Scientist: The target is a divalent cation tolerance protein from Actinomycetes, with this sequence: MTHVVVITTTATADAAADLGRAAVTRGLAACAQLVGPIRSIYRWEGAVQDDTEHQCWLKTTLEQVEPLTAFITEHHDYDVPEVIALPVVGGSPAYLDWVSAAVR

The starting binder is a nanobody, numbered sequentially along its chain: QVQLVESGGGLVQPGGSLRLSCAASGFTFSSSRMNWYRQVPGQGLEWVTSILSDGTIFYADSVKGRFTVSRDNPKSTVSLQMNSLKPEDTGVYYCMATGPRGASGIHWGQGTQVTVSS

Predicted complex (target, then binder):
């Protein structure tokens, strides 16, 4: 069983919380951790931006990445939302087992 | 100045059809996510549908199969074809635009009334 952290970034803390709550409620993730505020520095339409943003970090399994990405894209405010999956290369076995048991 | 102007609302009998339109100006329409929301009397704002800049479309379960969203980037318009209308579709329909990220902001129109009633 491959575990992953899915990260998405939102304009507001409330949006991050709403996505996280919905993902956990639907069994797409075992846990949602809200991170922010952050500063995001990126180039868009020829200019460097410096925005205040917020993240939702979702603990889940590789099997859930595709449906979770679709869910976040559907309910996200942004046209091109950040949704990325990072592999969990190790961790406490009891915690990782709990993550597997908590998702669909 | 960013403007979103909805039109096409009105009074229609159950089972009827309406086509809403949203004319946009003052921002890069072709790189924006366009959305329809509705304000149902006595309730909060309800998301109805979204059409992303790449043409990807999402619908709320309550309108799937009855509503069709489309966009015309050259004309900077988004449309909502509403078929098989029900009394519970009654509300003020708002067009909403967001860009790729925070720098683009969130923009709302002023709404158009749709009333489905005998």
């Amino acid at each position: 069983m491959t575990h992953v952290v899915v990260i998405t970034t939102t304009a507001t803390a409330d949006a991050a919380a709403d996505l996280g709550r919905a993902a956990v409620t639907r069994g797409l993730a075992a846990c949602a951790q809200l991170v922010g505020p952050i500063r995001s520095i990126y180039r868009w339409e020829g200019a460097v931006q410096d925005d205040t943003e917020h993240q939702c970090w979702l603990k889940t399994t590789l099997e859930q990445v595709e449906p979770l990405t679709a869910f976040i894209t559907e309910h996200h405010d942004y046209d091109v939302p950040e949704v990325i999956a990072l592999p969990v290369v190790g961790g406490s076995p009891a915690y990782l087992d709990w993550v597997s048991a908590a998702v669909r | 100045q960013v403007q979103l102007v909805e039109s096409g609302g009105g009074l229609v009998q159950p089972g009827g059809s309406l086509r809403l339109s949203c004319a946009a100006s003052g921002f890069t329409f072709s790189s924006s996510r366009m959305n329809w929301y509705r304000q149902v009397p006595g309730q909060g704002l309800e998301w109805v549908t979204s059409i992303l800049s790449d043409g990807t479309i999402f619908y709320a379960d309550s309108v799937k199969g009855r509503f069709t969203v489309s966009r015309d980037n050259p004309k900077s318009t988004v449309s909502l074809q509403m078929n098989s209308l029900k009394p519970e579709d009654t509300g003020v329909y708002y067009c909403m635009a967001t860009g790729p990220r925070g720098a683009s902001g969130i923009h709302w129109g002023q709404g158009t009334q749709v009333t489905v009633s005998s």

How does it sit?

Colleague: Every structure and binding effect here is computed, not measured. The binder's CDR3 lies against target Tyr42, Trp44 and the loop from Asp77 to Val80, and its Arg101 forms salt bridges with target Glu53 and Glu82. Arg33 in CDR1 hydrogen-bonds to the target backbone at Thr73, Glu74, His76 and Tyr78. In CDR2, Ser53 bonds to target Asp79, while Phe58 rests on the helix at Thr73 and Glu74.

Scientist: How would you classify the binder variant with F58Q and R101M?

Colleague: Strongly affinity-reducing, by prediction, and no reliable pose emerges. Glutamine removes the ring resting on the target helix, and methionine cannot form salt bridges with target Glu53 and Glu82. Either loss could be responsible.

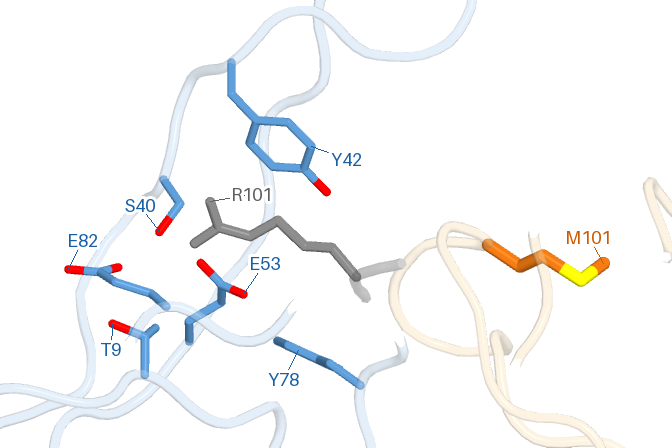
R101M overlaid on the earlier pose near target Tyr42, Glu53 and Glu82, with the old side chain gray, the new orange and target residues blue. Here and below, any dashes link polar atoms that lie close in one sampled model; the description keeps to bonds found in a majority of the models.

Scientist: Are P100F and I106R tolerated without loss of affinity?

Colleague: Yes, and predicted affinity even improves. In CDR3, Phe100 keeps proline's contacts with target Trp44 and Val80 and adds Tyr42. Arg106 forms a salt bridge with target Asp77, which isoleucine only grazed. Both plausibly help, although binder Ala103 loses contacts. This becomes the best design so far.

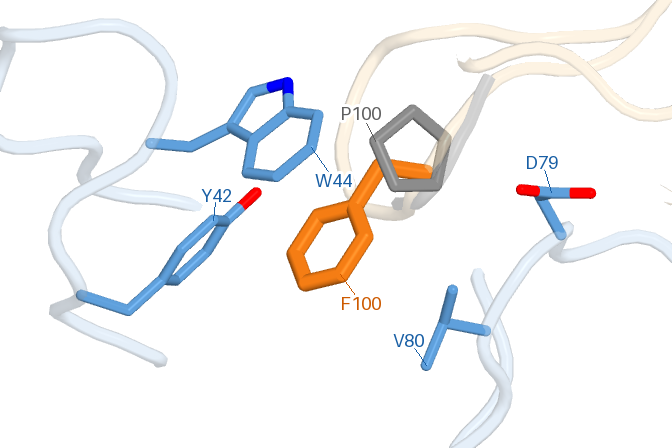
P100F beside target Tyr42, Trp44 and Val80.

Scientist: Is adding R33L and F100Q an upgrade?

Colleague: No, a large predicted downgrade, without a dependable pose. Leucine's side chain cannot hydrogen-bond to the target backbone, and glutamine replaces the ring on target Tyr42, Trp44 and Val80 with a polar group.

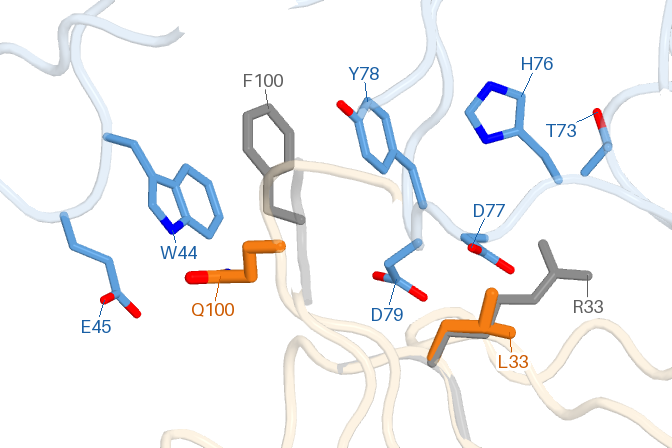
F100Q and R33L overlaid on the earlier pose near target Trp44, His76 and Tyr78.

Scientist: Would S32D and G99D leave binding unaffected?

Colleague: No, predicted binding drops sharply, and the pose changes. Binder Ser32 brushed target Asp79, and Gly99 bonded to it backbone to backbone. Neither aspartate holds a contact, perhaps because Asp79 repels their negative charge.

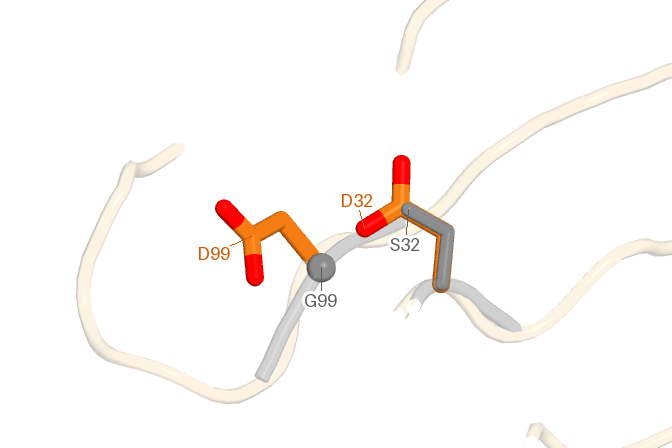
G99D and S32D, with the old binder overlaid on the new pose and no target residue close enough to draw.

Scientist: Does the variant with F100Y and A103Y gain or lose affinity?

Colleague: It loses predicted affinity. Tyr100 keeps target Trp44 and Val80 but lets go of Tyr42, so the added hydroxyl may fit poorly. Tyr103 finds no stable partner where alanine skimmed target Asp51.

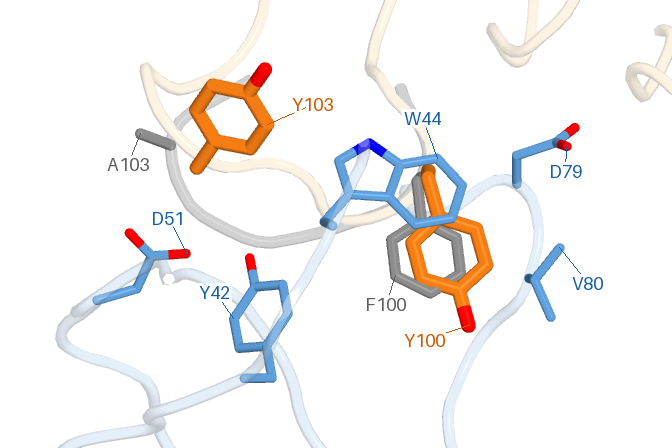
F100Y and A103Y with target Tyr42, Trp44, Asp51 and Val80.

Scientist: True or false: R33N with G102Y would outperform the best design so far.

Colleague: False, it is predicted to underperform badly, and its placement is uncertain. Asparagine is probably too short to replace arginine's bonds to the target backbone. In CDR3, Gly102 bonded to target Tyr78 through its backbone, and a bulky ring could disturb that.

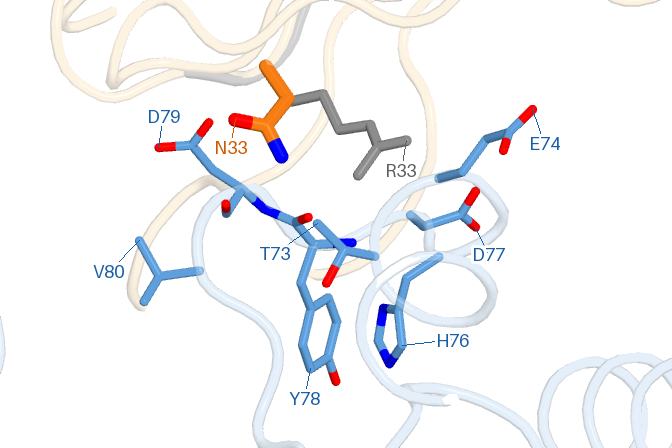
R33N overlaid on the earlier pose near target Thr73, Glu74, His76 and Tyr78.

Scientist: Where would you class S53N with R101I?

Colleague: As strongly affinity-reducing in the prediction, with no trustworthy pose. Isoleucine gives up the salt bridge to target Glu53, and asparagine may not reproduce serine's close hydrogen bonding to target Asp79.

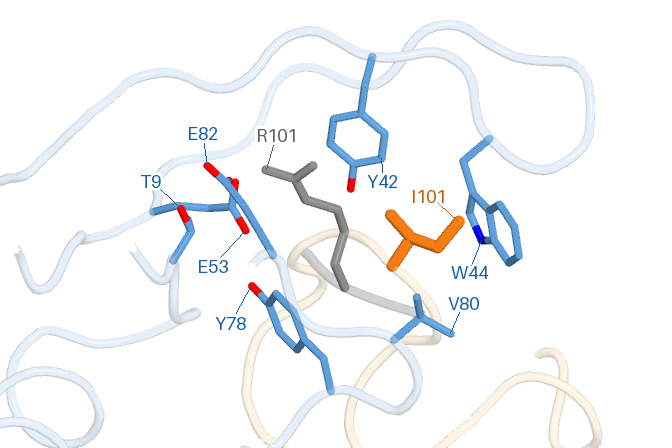
R101I with target Tyr42, Glu53, Tyr78 and Glu82.

Scientist: Can the binder tolerate S32Y and G105N?

Colleague: Yes, and computed affinity rises. Ser32 made little contact, and Gly105 none that lasted. Now both positions lie against target Trp44, and Asn105 hydrogen-bonds to Tyr42. Binder Phe100 and Arg101 gain backbone bonds, while Arg33 releases target Thr73 and Glu74. Fuller coverage of the aromatic patch probably outweighs that loss. This is now the best design so far.

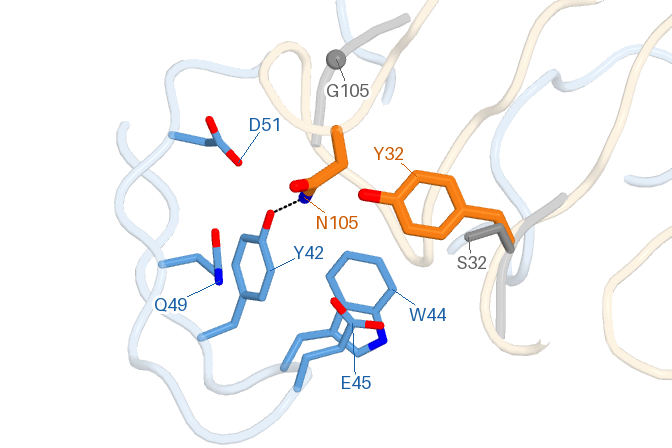
G105N and S32Y near target Tyr42 and Trp44, with the old binder overlaid on the new pose.

Scientist: Are G99Y and N105Q an upgrade on that?

Colleague: No, a steep predicted downgrade. Tyr99 reaches target Trp44 and Glu45, but glycine's backbone bond to Asp79 disappears, and binder Tyr32 leaves Trp44. The longer Gln105 loses target Tyr42 and Trp44. The new contacts apparently cannot replace the old.

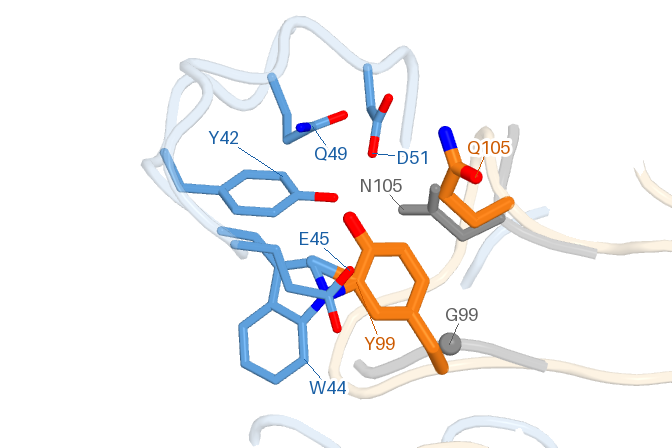
G99Y and N105Q with target Tyr42, Trp44, Glu45 and Gln49.

Scientist: Is binding unaffected by Y32S with R33Y?

Colleague: No, it is expected to fall heavily, and no convincing pose is found. Serine takes away the ring on target Trp44, while tyrosine probably cannot copy arginine's bonds to the backbone of target His76 and Tyr78.

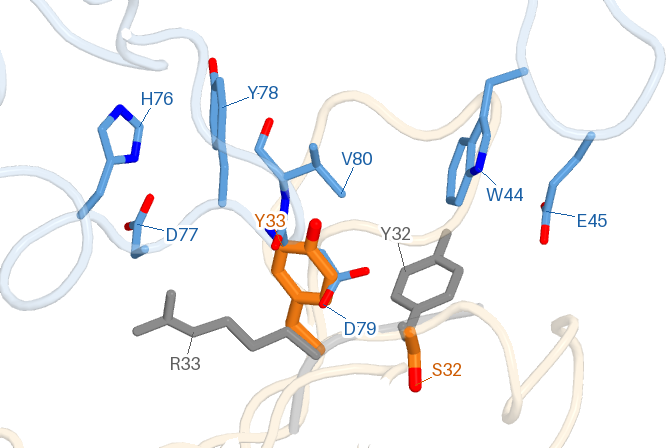
R33Y and Y32S overlaid on the earlier pose near target Trp44, His76 and Tyr78.

Scientist: Do S53Q and S104R gain or lose affinity?

Colleague: They lose a great deal in the prediction, leaving the pose unresolved. Binder Ser53 bonded to target Asp79, and Ser104 in CDR3 to target Asp51. Arginine could complement an aspartate's charge, but longer side chains may overshoot these nearby partners.

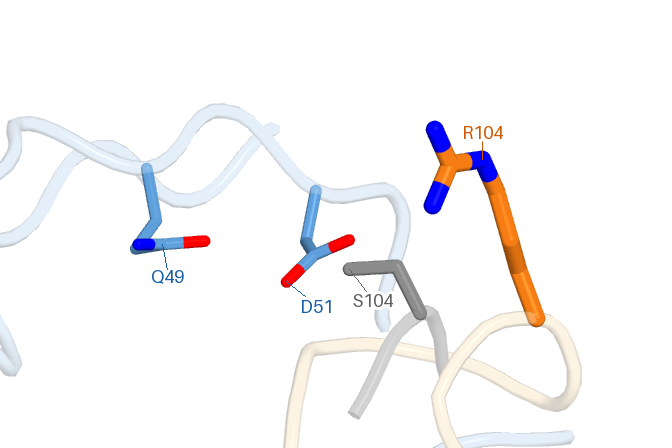
S104R overlaid on the earlier pose near target Gln49 and Asp51.

Scientist: True or false: S31A with R101Q would beat the best design so far.

Colleague: False, it is predicted to bind less well. Position 31 in CDR1 touches the target only lightly either way. Gln101 still lies against target Tyr42 and Tyr78, but a hydrogen bond to Glu53 replaces the salt bridges to Glu53 and Glu82. That suggests the charge matters, although other contacts shift too.

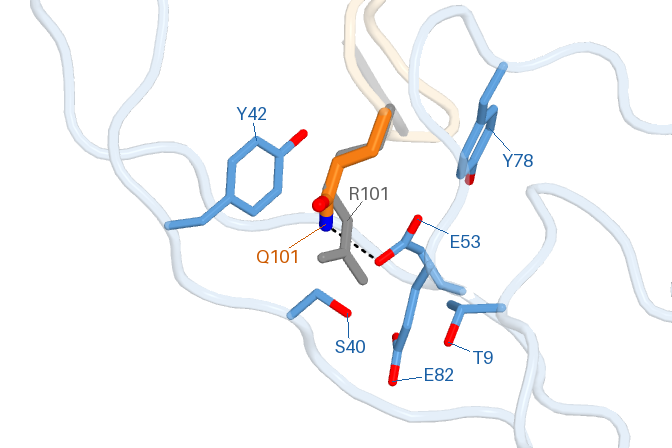
R101Q with target Tyr42, Glu53, Tyr78 and Glu82.

Scientist: How would you classify T28I with S53D?

Colleague: Strongly affinity-reducing, as modelled, with no credible pose. In CDR1, isoleucine lacks the hydroxyl for Thr28's hydrogen bond to target Glu45. Asp53 would put a negative charge beside target Asp79, probably causing repulsion.

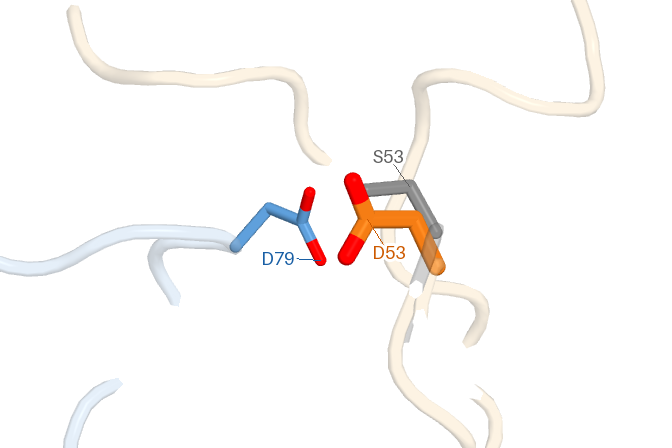
S53D beside target Asp79.

Scientist: Are Y32R and R106Y tolerated?

Colleague: No, much of the predicted affinity is lost. Arg32 stays on target Trp44 and adds a salt bridge to Glu45. Tyr106 trades the salt bridge with target Asp77 for a hydrogen bond and more packing. Binder Thr28, Phe100 and Asn105 each lose hydrogen bonding, so the cost may be spread across the interface.

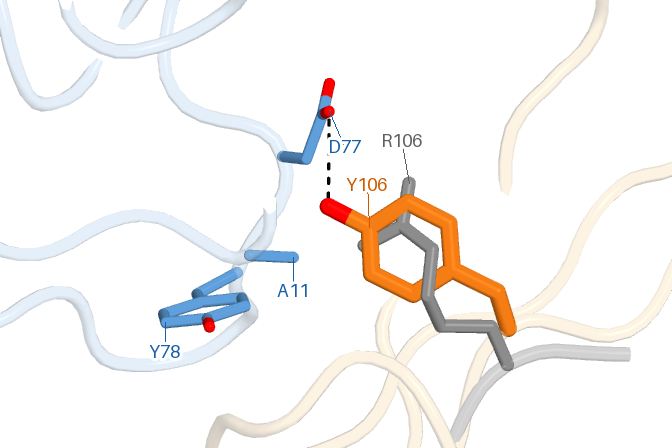
R106Y with target Ala11, Asp77 and Tyr78.

Scientist: Is F100G with A103P an upgrade?

Colleague: No, a major predicted downgrade. Gly100 makes backbone bonds to target Asp79 and Val80, but the ring's packing on Tyr42, Trp44 and Val80 is gone. Pro103 sits more closely on target Ala11 and Asp51, while binder Gly102 loses its bond to target Glu53. The missing ring is a plausible cause.

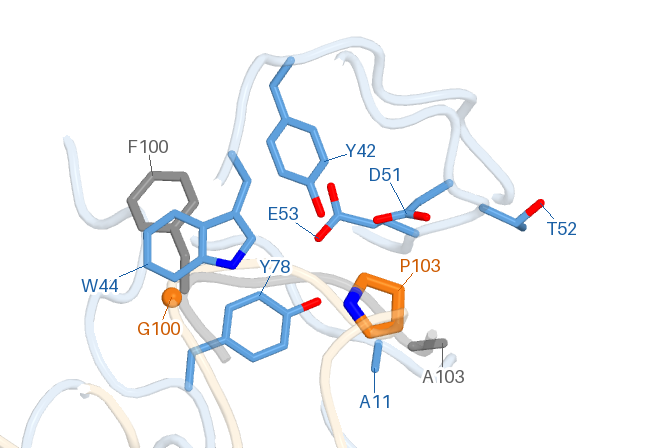
F100G and A103P with target Ala11, Tyr42, Trp44 and Asp51.

Scientist: Would F58N and F100W leave binding as it is?

Colleague: No, computed binding drops a long way. Trp100 keeps phenylalanine's contacts, whereas Asn58 loses the packing on target Thr73 and Glu74. That points toward position 58, although a cost from the larger tryptophan cannot be excluded.

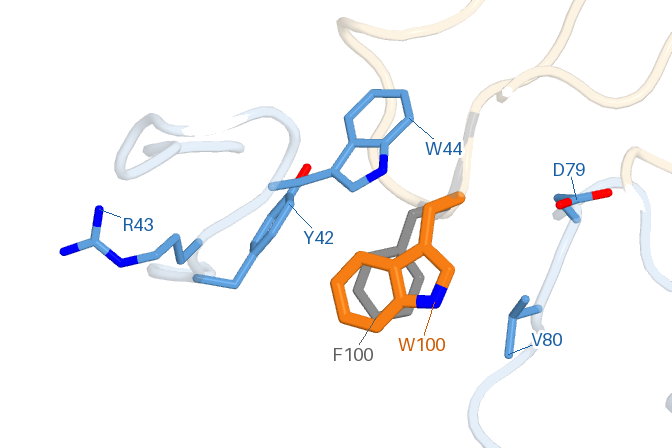
F100W with target Tyr42, Trp44 and Val80.

Scientist: Which design is best overall?

Colleague: The one carrying S32Y, P100F, G105N and I106R. It is predicted to bind far better than the start, with moderate confidence in the interface. Its sequence is: QVQLVESGGGLVQPGGSLRLSCAASGFTFSSYRMNWYRQVPGQGLEWVTSILSDGTIFYADSVKGRFTVSRDNPKSTVSLQMNSLKPEDTGVYYCMATGFRGASNRHWGQGTQVTVSS

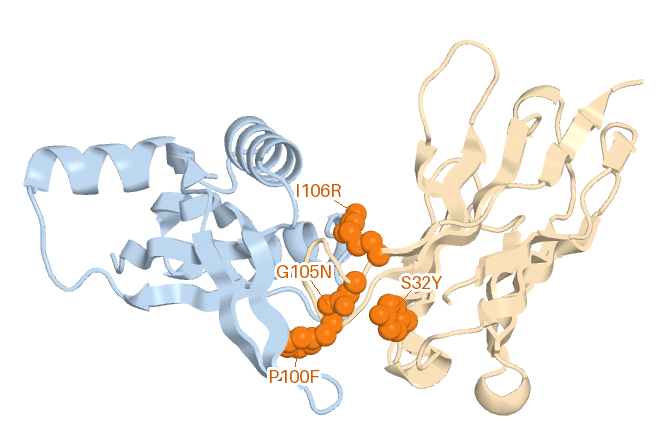
The whole final complex, with the target pale blue, the binder pale orange and side chains that differ from the start as orange spheres.

Scientist: What does this target want from a binder?

Colleague: The mutations all came in pairs, so individual roles are inferred. The predictions favor covering the target's Tyr42, Trp44 and Val80 patch with binder Phe100, flanked by Tyr32 and Asn105. They favor arginines at binder 101 and 106 to pair with target Glu53, Glu82 and Asp77, and at 33 to bond to the loop backbone. Binder Phe58 suits the helix, while small Ser53 and Gly99 suit target Asp79.

They disfavor acidic side chains near target Asp79, bulk at binder 53 or 99, and removing those arginines or aromatic rings. New contacts appear most useful when they leave the core packing and CDR3's backbone bonds to the target's Asp77 to Val80 loop intact.